Redesigning a minibinder against an ESAT-6-like protein

The binder covers a long face of an ESAT-6-like protein, formed by two helices and a tryptophan in the loop between them. Leucines and phenylalanines run down the middle, with charged and polar side chains along the edges. The 68-residue minibinder lays two helices of its own against this surface.

Target sequence: MSDKSVDRAAMHKATQQIEAKHQQIHQLQTRLQGQMTDLASRWHGNASTAFQQGYGQFDTEFEKVKQGLDKIHTSLVETLREYGAREEENQATANQIAGLIG

Starting binder: NKSFFKRKFHKNISRLSRKMSFLISILEKVIDSDDDDDDDGDDDDDTVEEPYKVLEIIEEIYEELKKI

This is the structural model for those sequences.
Amino acid sequence: MSDKSVDRAAMHKATQQIEAKHQQIHQLQTRLQGQMTDLASRWHGNASTAFQQGYGQFDTEFEKVKQGLDKIHTSLVETLREYGAREEENQATANQIAGLIG
Amino acid sequence: NKSFFKRKFHKNISRLSRKMSFLISILEKVIDSDDDDDDDGDDDDDTVEEPYKVLEIIEEIYEELKKI
């Protein structure tokens, strides 16, 4: 059981780190979107058009990275929930044995 | 499984990095071609700052993605 409680602590920390990173890159994405709006209002020409098209593709890929972090986060949370359910079951069994021994 | 999700995530990161490098390349060329003589006239908080601000944010994103 001690190996599993160490694994759960590490997974819980990883869950927190992934959530913090998702927030960080989301905030950066939001800032970039604002600056791109400002830039597009002032910068024109063929280079600006190519840049805006490239930014659209960049933003699409950025969303995929965010979705990837969400999937990893969900998988870790589900794994932690599974460990918690097994721990409750083991505790109930241990309590039953302790009651019999008395 | 974890290996599949990690491999797909790294593939997405690689695609994002390439598009980021493309955007940086365009911005640096624009900044270099606007490297004109400084006319020390009025300092007017002008439109030129937007490319530098965009470049700063893209570079910050690049650094954060490296940490992943």

All structures and binding effects described here are computed predictions, not experimental measurements. Each mutant is built from and compared with the incumbent, the best design so far. Swaps always refer to binder residues.

1. Lys19Asn, in helix 1, is predicted to diminish binding. The lysine hydrogen-bonds to target Gln57 and lies against Phe58 and Glu61. The mutant cannot be placed reliably, but asparagine is plausibly too short to cover the same surface. The starting design remains the incumbent.

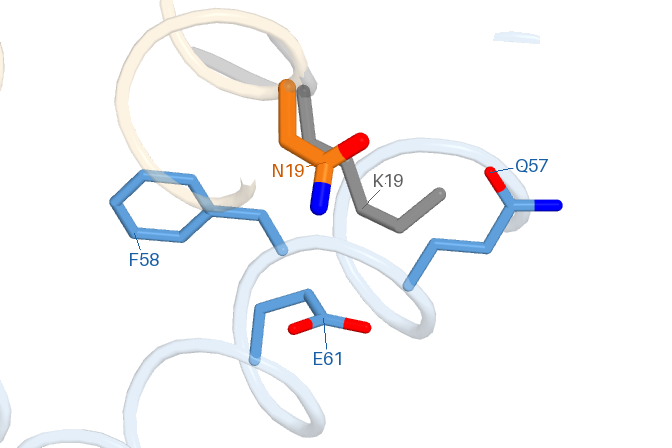
Lys19Asn with the old side chain in gray, the new one in orange, and target Gln57, Phe58 and Glu61 in blue. Here and below, any dashes link polar atoms that lie close in one sampled model; only those that persist from model to model count as bonds in the text.

2. Leu16Ile, a turn earlier, scores below the incumbent and is dropped. Leucine sits among target Phe58, Glu61, Phe62 and Val65; where isoleucine would sit is uncertain. The two are equal in size, but isoleucine branches next to the backbone, where bulk may be harder to accommodate.

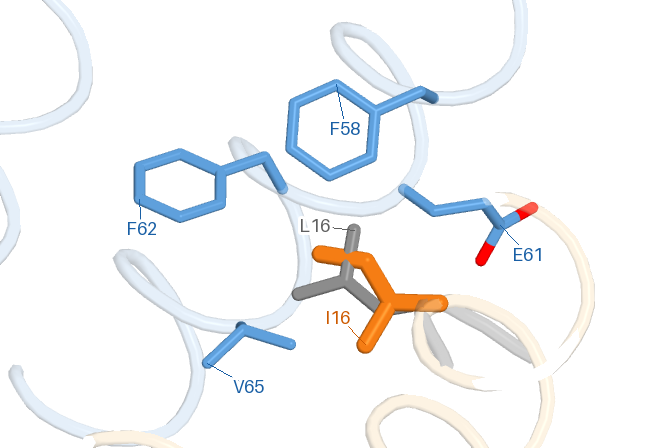
Leu16Ile beside target Phe58, Glu61, Phe62 and Val65.

3. Phe22Met, Ile61Phe and Ile68Glu together are predicted to be severely damaging. In the incumbent, Phe22 in helix 1 grazes target Ala50 and Gly54, Ile61 in helix 2 meets target Leu28 and Phe62, and the terminal Ile68 rests on target Lys21. The mutant has no dependable structure with the target. A ring could crowd position 61, or a charge could spoil hydrophobic contact at 68, but the effects cannot be separated. None is kept.

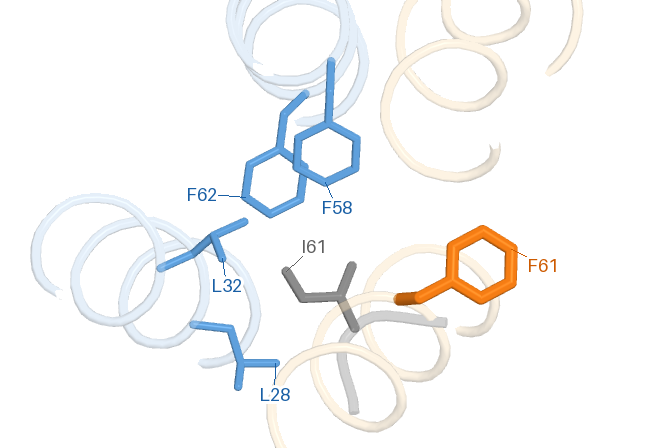
Ile61Phe, laid onto the earlier design's pose, with target Leu28, Leu32, Phe58 and Phe62.

4. Phe9Thr, Leu23Met and Glu50Ile are predicted to boost binding, making this mutant the incumbent. In helix 1, Phe9 spans target Val65, Gly68, Leu69 and Ile72, whereas threonine keeps only Val65. Met23 inherits leucine's target neighbours, Phe51, Gly54, Tyr55 and Phe58. In helix 2, Ile50 gives up glutamate's salt bridge to target Arg42 and its contact with the like-charged Asp38, lying instead against Leu39 and Arg42. Elsewhere, binder Phe5 gains target Lys71 and Ile72, and binder Ile26 gains target Ala50. This comparison alone cannot credit any one swap.

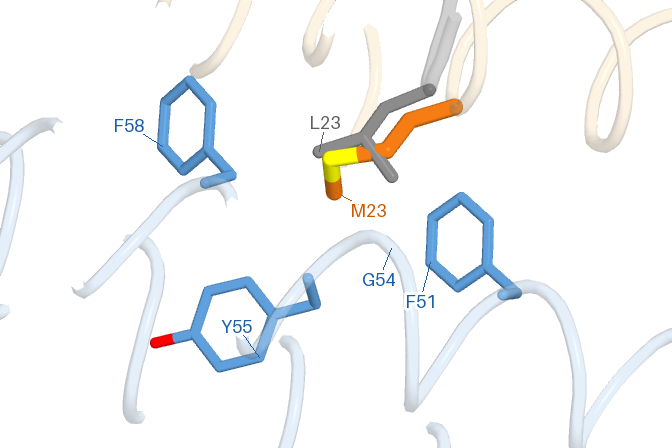
Leu23Met among target Phe51, Gly54, Tyr55 and Phe58.

5. Ile68Ala, at the binder's C-terminus, scores far below the incumbent. Isoleucine here reaches target Lys21 and Leu69. The mutant's placement is unreliable, but a methyl group probably cannot bridge these residues, suggesting that the tail helps anchor helix 2. Ile68 stays.

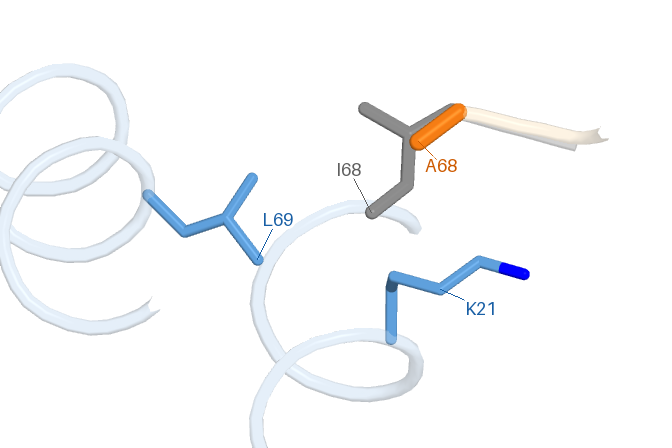
Ile68Ala next to target Lys21 and Leu69.

6. Met23Leu, a reversion in helix 1, is predicted to diminish binding sharply. Methionine lies over target Gly54 amid the rings of Phe51, Tyr55 and Phe58, while the leucine mutant yields no trustworthy arrangement. This isolates one swap of mutant 4 and shows that Met23, which is retained, matters in this background. Its flexible, unbranched chain may better fit the hollow that glycine leaves.

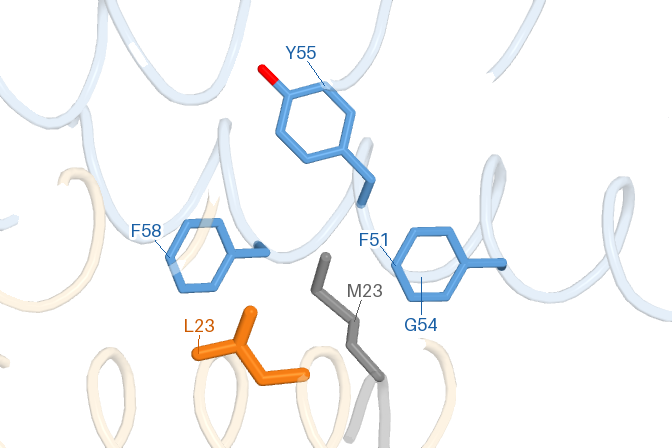
Met23Leu, laid onto the earlier design's pose, with target Phe51, Gly54, Tyr55 and Phe58.

7. Ile50Leu, in helix 2, is predicted to be tolerated, with no real gain. Leucine keeps target Leu39 and Arg42 and adds Asp38, while binder Val54 loses target Gln35. This edge site seems to accept either hydrophobic shape, and the incumbent stands.

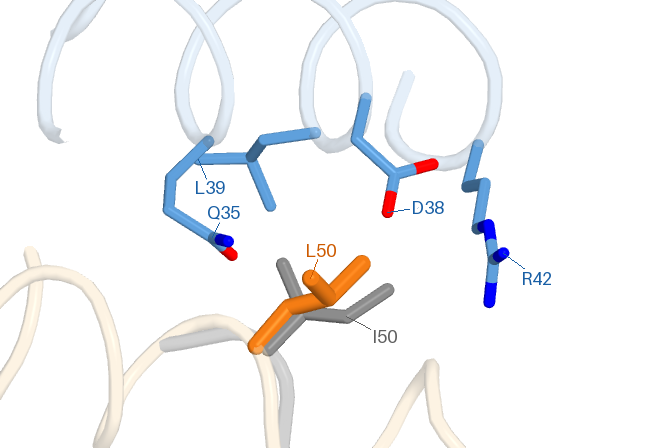
Ile50Leu near target Gln35, Asp38, Leu39 and Arg42.

8. Leu16Ala, in helix 1, scores far above the incumbent and replaces it. Leucine contacts target Phe58, Glu61 and Phe62; alanine touches only Phe58. Binder Phe22, Leu27 and Leu65 gain target Ala50, Trp43 and Phe62, respectively, although binder Val54 loses target Met36 and Leu65 loses target Ile25. Taken with the isoleucine result, this suggests a cramped site where a small, helix-favoring residue lets the surrounding interface settle.

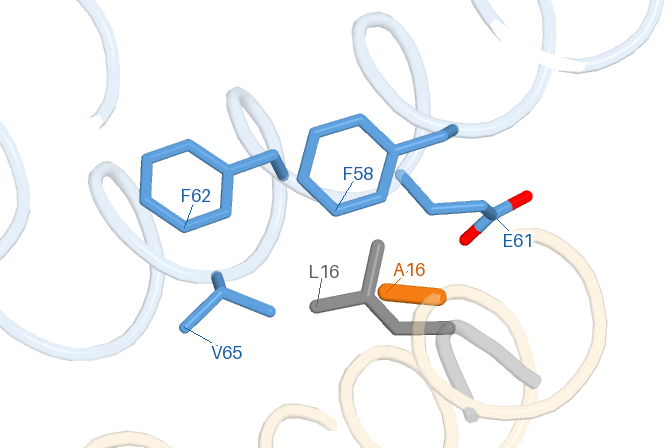
Leu16Ala beside target Phe58, Glu61, Phe62 and Val65.

9. Asn12Arg and Met20Ile in helix 1, with Ile61Val in helix 2, are predicted to be very damaging. Positions 12 and 20 still meet target Lys64 and Phe58, respectively. Valine keeps target Leu28, Phe58 and Phe62 but falls short of Leu32. Binder Phe5, Thr9 and Phe22 also shed contacts, while binder Ile58 gains target Phe51. Thinner central packing is a possible cause, though no swap is isolated. All are discarded.

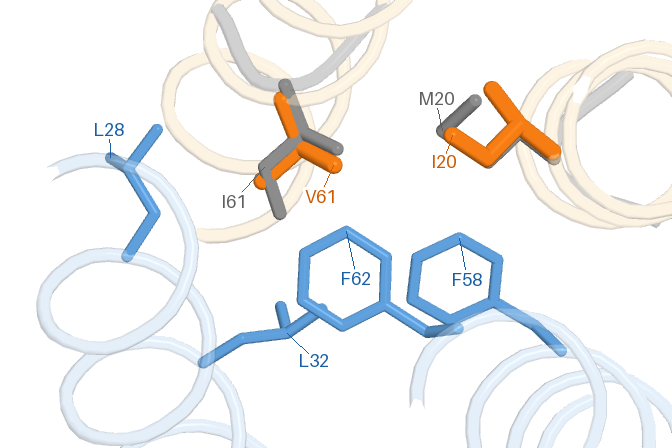
Ile61Val and Met20Ile with target Leu28, Leu32, Phe58 and Phe62.

10. With Lys19Tyr, Lys53Ala and Glu60Ala, the mutant scores level with the incumbent, which stays. Tyrosine loses the hydrogen bond to target Gln57 but covers Gln57, Phe58 and Glu61, and binder Asn12 gains a hydrogen bond to that glutamate. In helix 2, the alanines only skim target Gln35 and Leu28, and Glu60's salt bridge to target Arg31 disappears. These edge contacts appear dispensable, unless tyrosine offsets their loss.

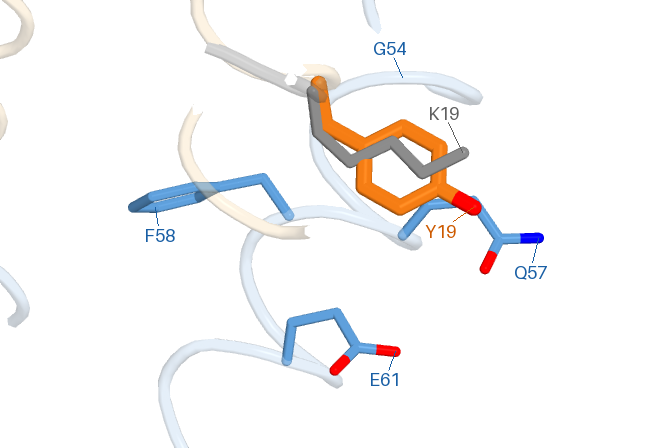
Lys19Tyr beside target Gly54, Gln57, Phe58 and Glu61.

11. Met23Thr, in helix 1, is predicted to diminish binding greatly and is rejected. Threonine retains target Gly54 and Phe58 but loses Phe51 and Tyr55. The binder shifts: its Lys2 leaves target Leu76 for a salt bridge with Glu82, its Thr9 moves from target Val65 to Gly68 and Ile72, and its Asn12 leaves target Lys64. A short, polar, branched residue apparently cannot fill methionine's aromatic pocket.

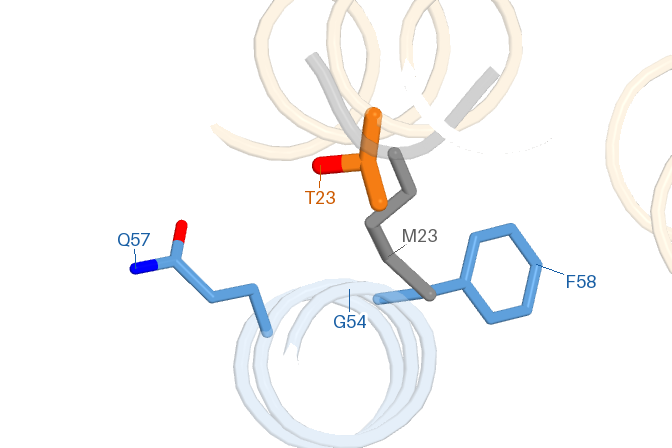
Met23Thr, with the old binder laid onto the new pose, near target Gly54, Gln57 and Phe58.

12. Pro51Leu, early in helix 2, is predicted to be advantageous and is carried forward. Proline makes no consistent target contact in the incumbent, whereas leucine reaches target Leu39 and Trp43. Binder Ile50 gains target Asp38, while binder Ile26 and Ile57 lose target Trp43 and Gln35, respectively. The benefit may come from burying hydrophobic surface, or from restoring the backbone hydrogen bond that proline cannot donate.

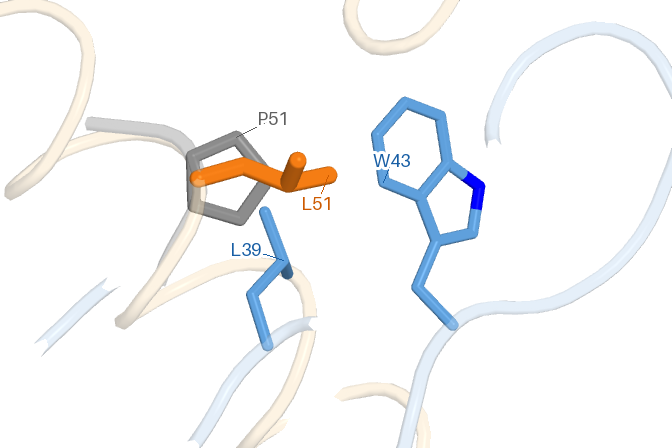
Pro51Leu next to target Leu39 and Trp43.

13. Lys19Tyr, Glu28Asn and Thr47Ile leave predicted binding about the same and are not adopted. Tyrosine again trades the hydrogen bond to target Gln57 for contact with Glu61, which also bonds to binder Asn12. Position 28 in helix 1 has no lasting target partner either way. In helix 2, Ile47 adds target Arg42 to threonine's contact with Trp43, without evident benefit.

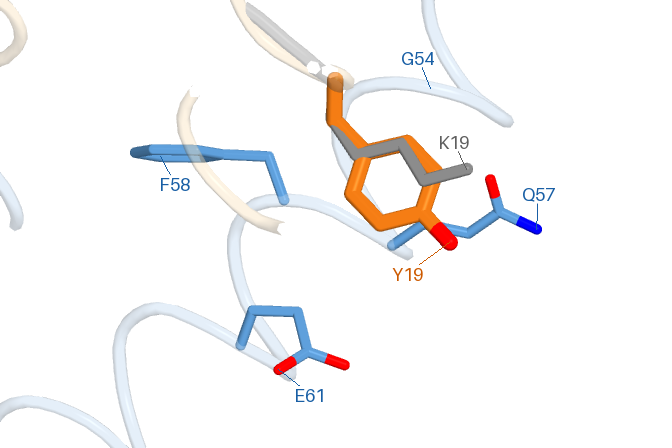
Lys19Tyr with target Gly54, Gln57, Phe58 and Glu61.

14. The combination of Lys19Tyr, Val30Phe and Lys53Ala is predicted to be neutral, so the incumbent holds. Tyr19 repeats its earlier contacts, and Ala53 again nearly lets go of target Gln35. Late in helix 1, Phe30 leans on target Trp43 just as valine does, and binder Ile26 picks up target Ala47. There seems to be room for a ring at 30, but no clear need for one.

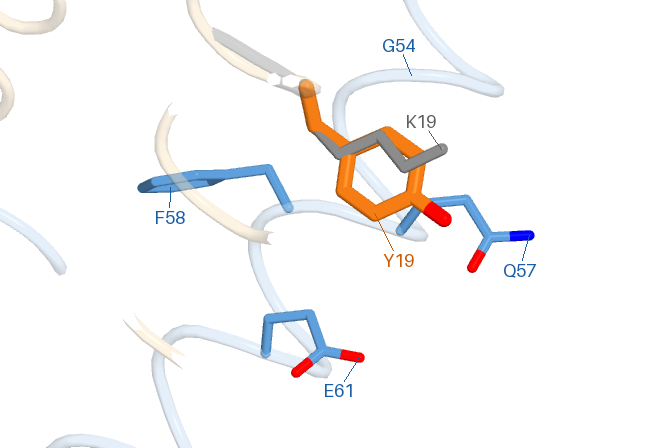
Lys19Tyr and the nearby target residues Gly54, Gln57, Phe58 and Glu61.

15. Lys6Pro, Ile50Lys and Glu60Val score below the incumbent and are set aside. Pro6 engages target Ile72 more than lysine does, but may distort helix 1. Lys50 forms a salt bridge with target Asp38, yet loses Leu39 and brings positive charge close to Arg42. Val60 keeps target Leu28 without the bridge to Arg31. Both ends of the binder also lose some contacts. Since mutant 10 tolerates losing the Arg31 bridge, proline and lysine are the likelier causes.

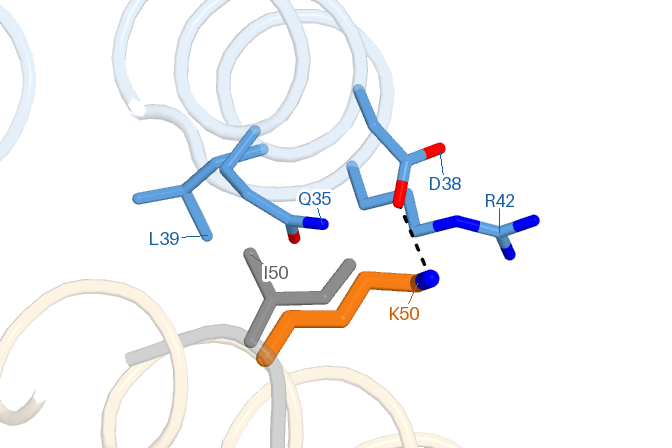
Ile50Lys among target Gln35, Asp38, Leu39 and Arg42.

16. Asp43Glu, in the binder's acidic connecting loop, scores on a par with the incumbent and is not kept. Aspartate has no stable target contact, and glutamate merely brushes target Trp43. Keeping the same charge at the periphery probably changes little.

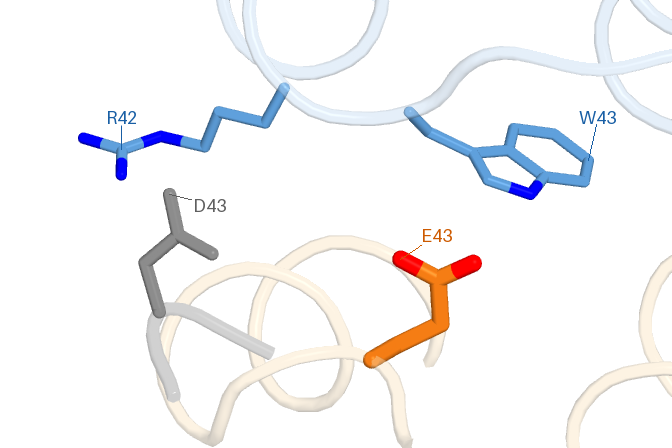
Asp43Glu, with the old binder laid onto the new pose, near target Arg42 and Trp43.

17. Ile58Phe, in helix 2, is predicted to be tolerated without improving on the incumbent. Both side chains meet target Leu32 and Phe51. With the ring present, binder Phe22 loses target Ala50 and Gly54, binder Met23 loses target Phe58, and binder Lys67 nears the like-charged target Lys21. The contacts do not explain why these changes cost so little. Ile58 remains.

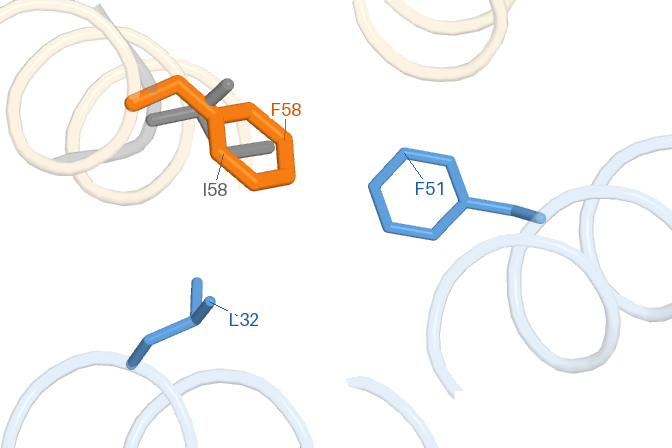
Ile58Phe beside target Leu32 and Phe51.

The best design overall is mutant 12, carrying Phe9Thr, Leu16Ala, Leu23Met, Glu50Ile and Pro51Leu. It scores far above the start, and its interface is predicted with confidence.

Final binder: NKSFFKRKTHKNISRASRKMSFMISILEKVIDSDDDDDDDGDDDDDTVEILYKVLEIIEEIYEELKKI

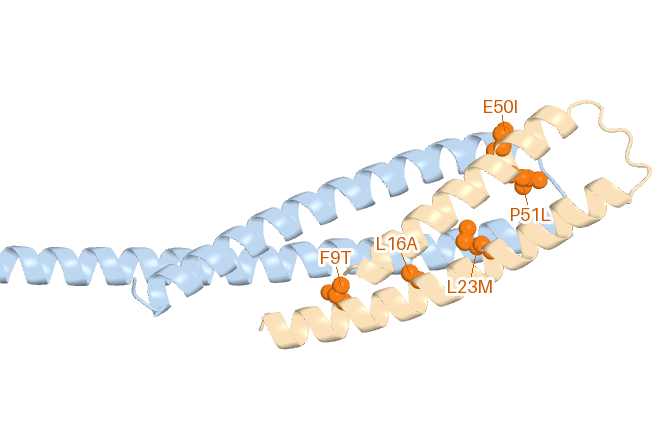
The final complex, with the target in pale blue, the binder in pale orange, and side chains that differ from the start as orange spheres.

For this target, the predictions favor hydrophobic side chains sized to its aromatic centre. The clearest preferences are a small alanine at binder position 16 against target Phe58, a flexible methionine at 23 over target Gly54, leucine at 51 against target Leu39 and Trp43, and a substantial hydrophobic residue at 68 by target Lys21 and Leu69. They also favor keeping the central Ile61 and a hydrophobic residue at 50, though that evidence comes mainly from combined swaps. Position 19 appears to need reach, as lysine or tyrosine provides, while 30, 43, 47, 53, 58 and 60 look more forgiving.

The predictions disfavor leucine or isoleucine at 16, leucine or threonine at 23, and shortening at 19 or 68. More tentatively, they argue against proline within the helices and positive charge beside target Arg42.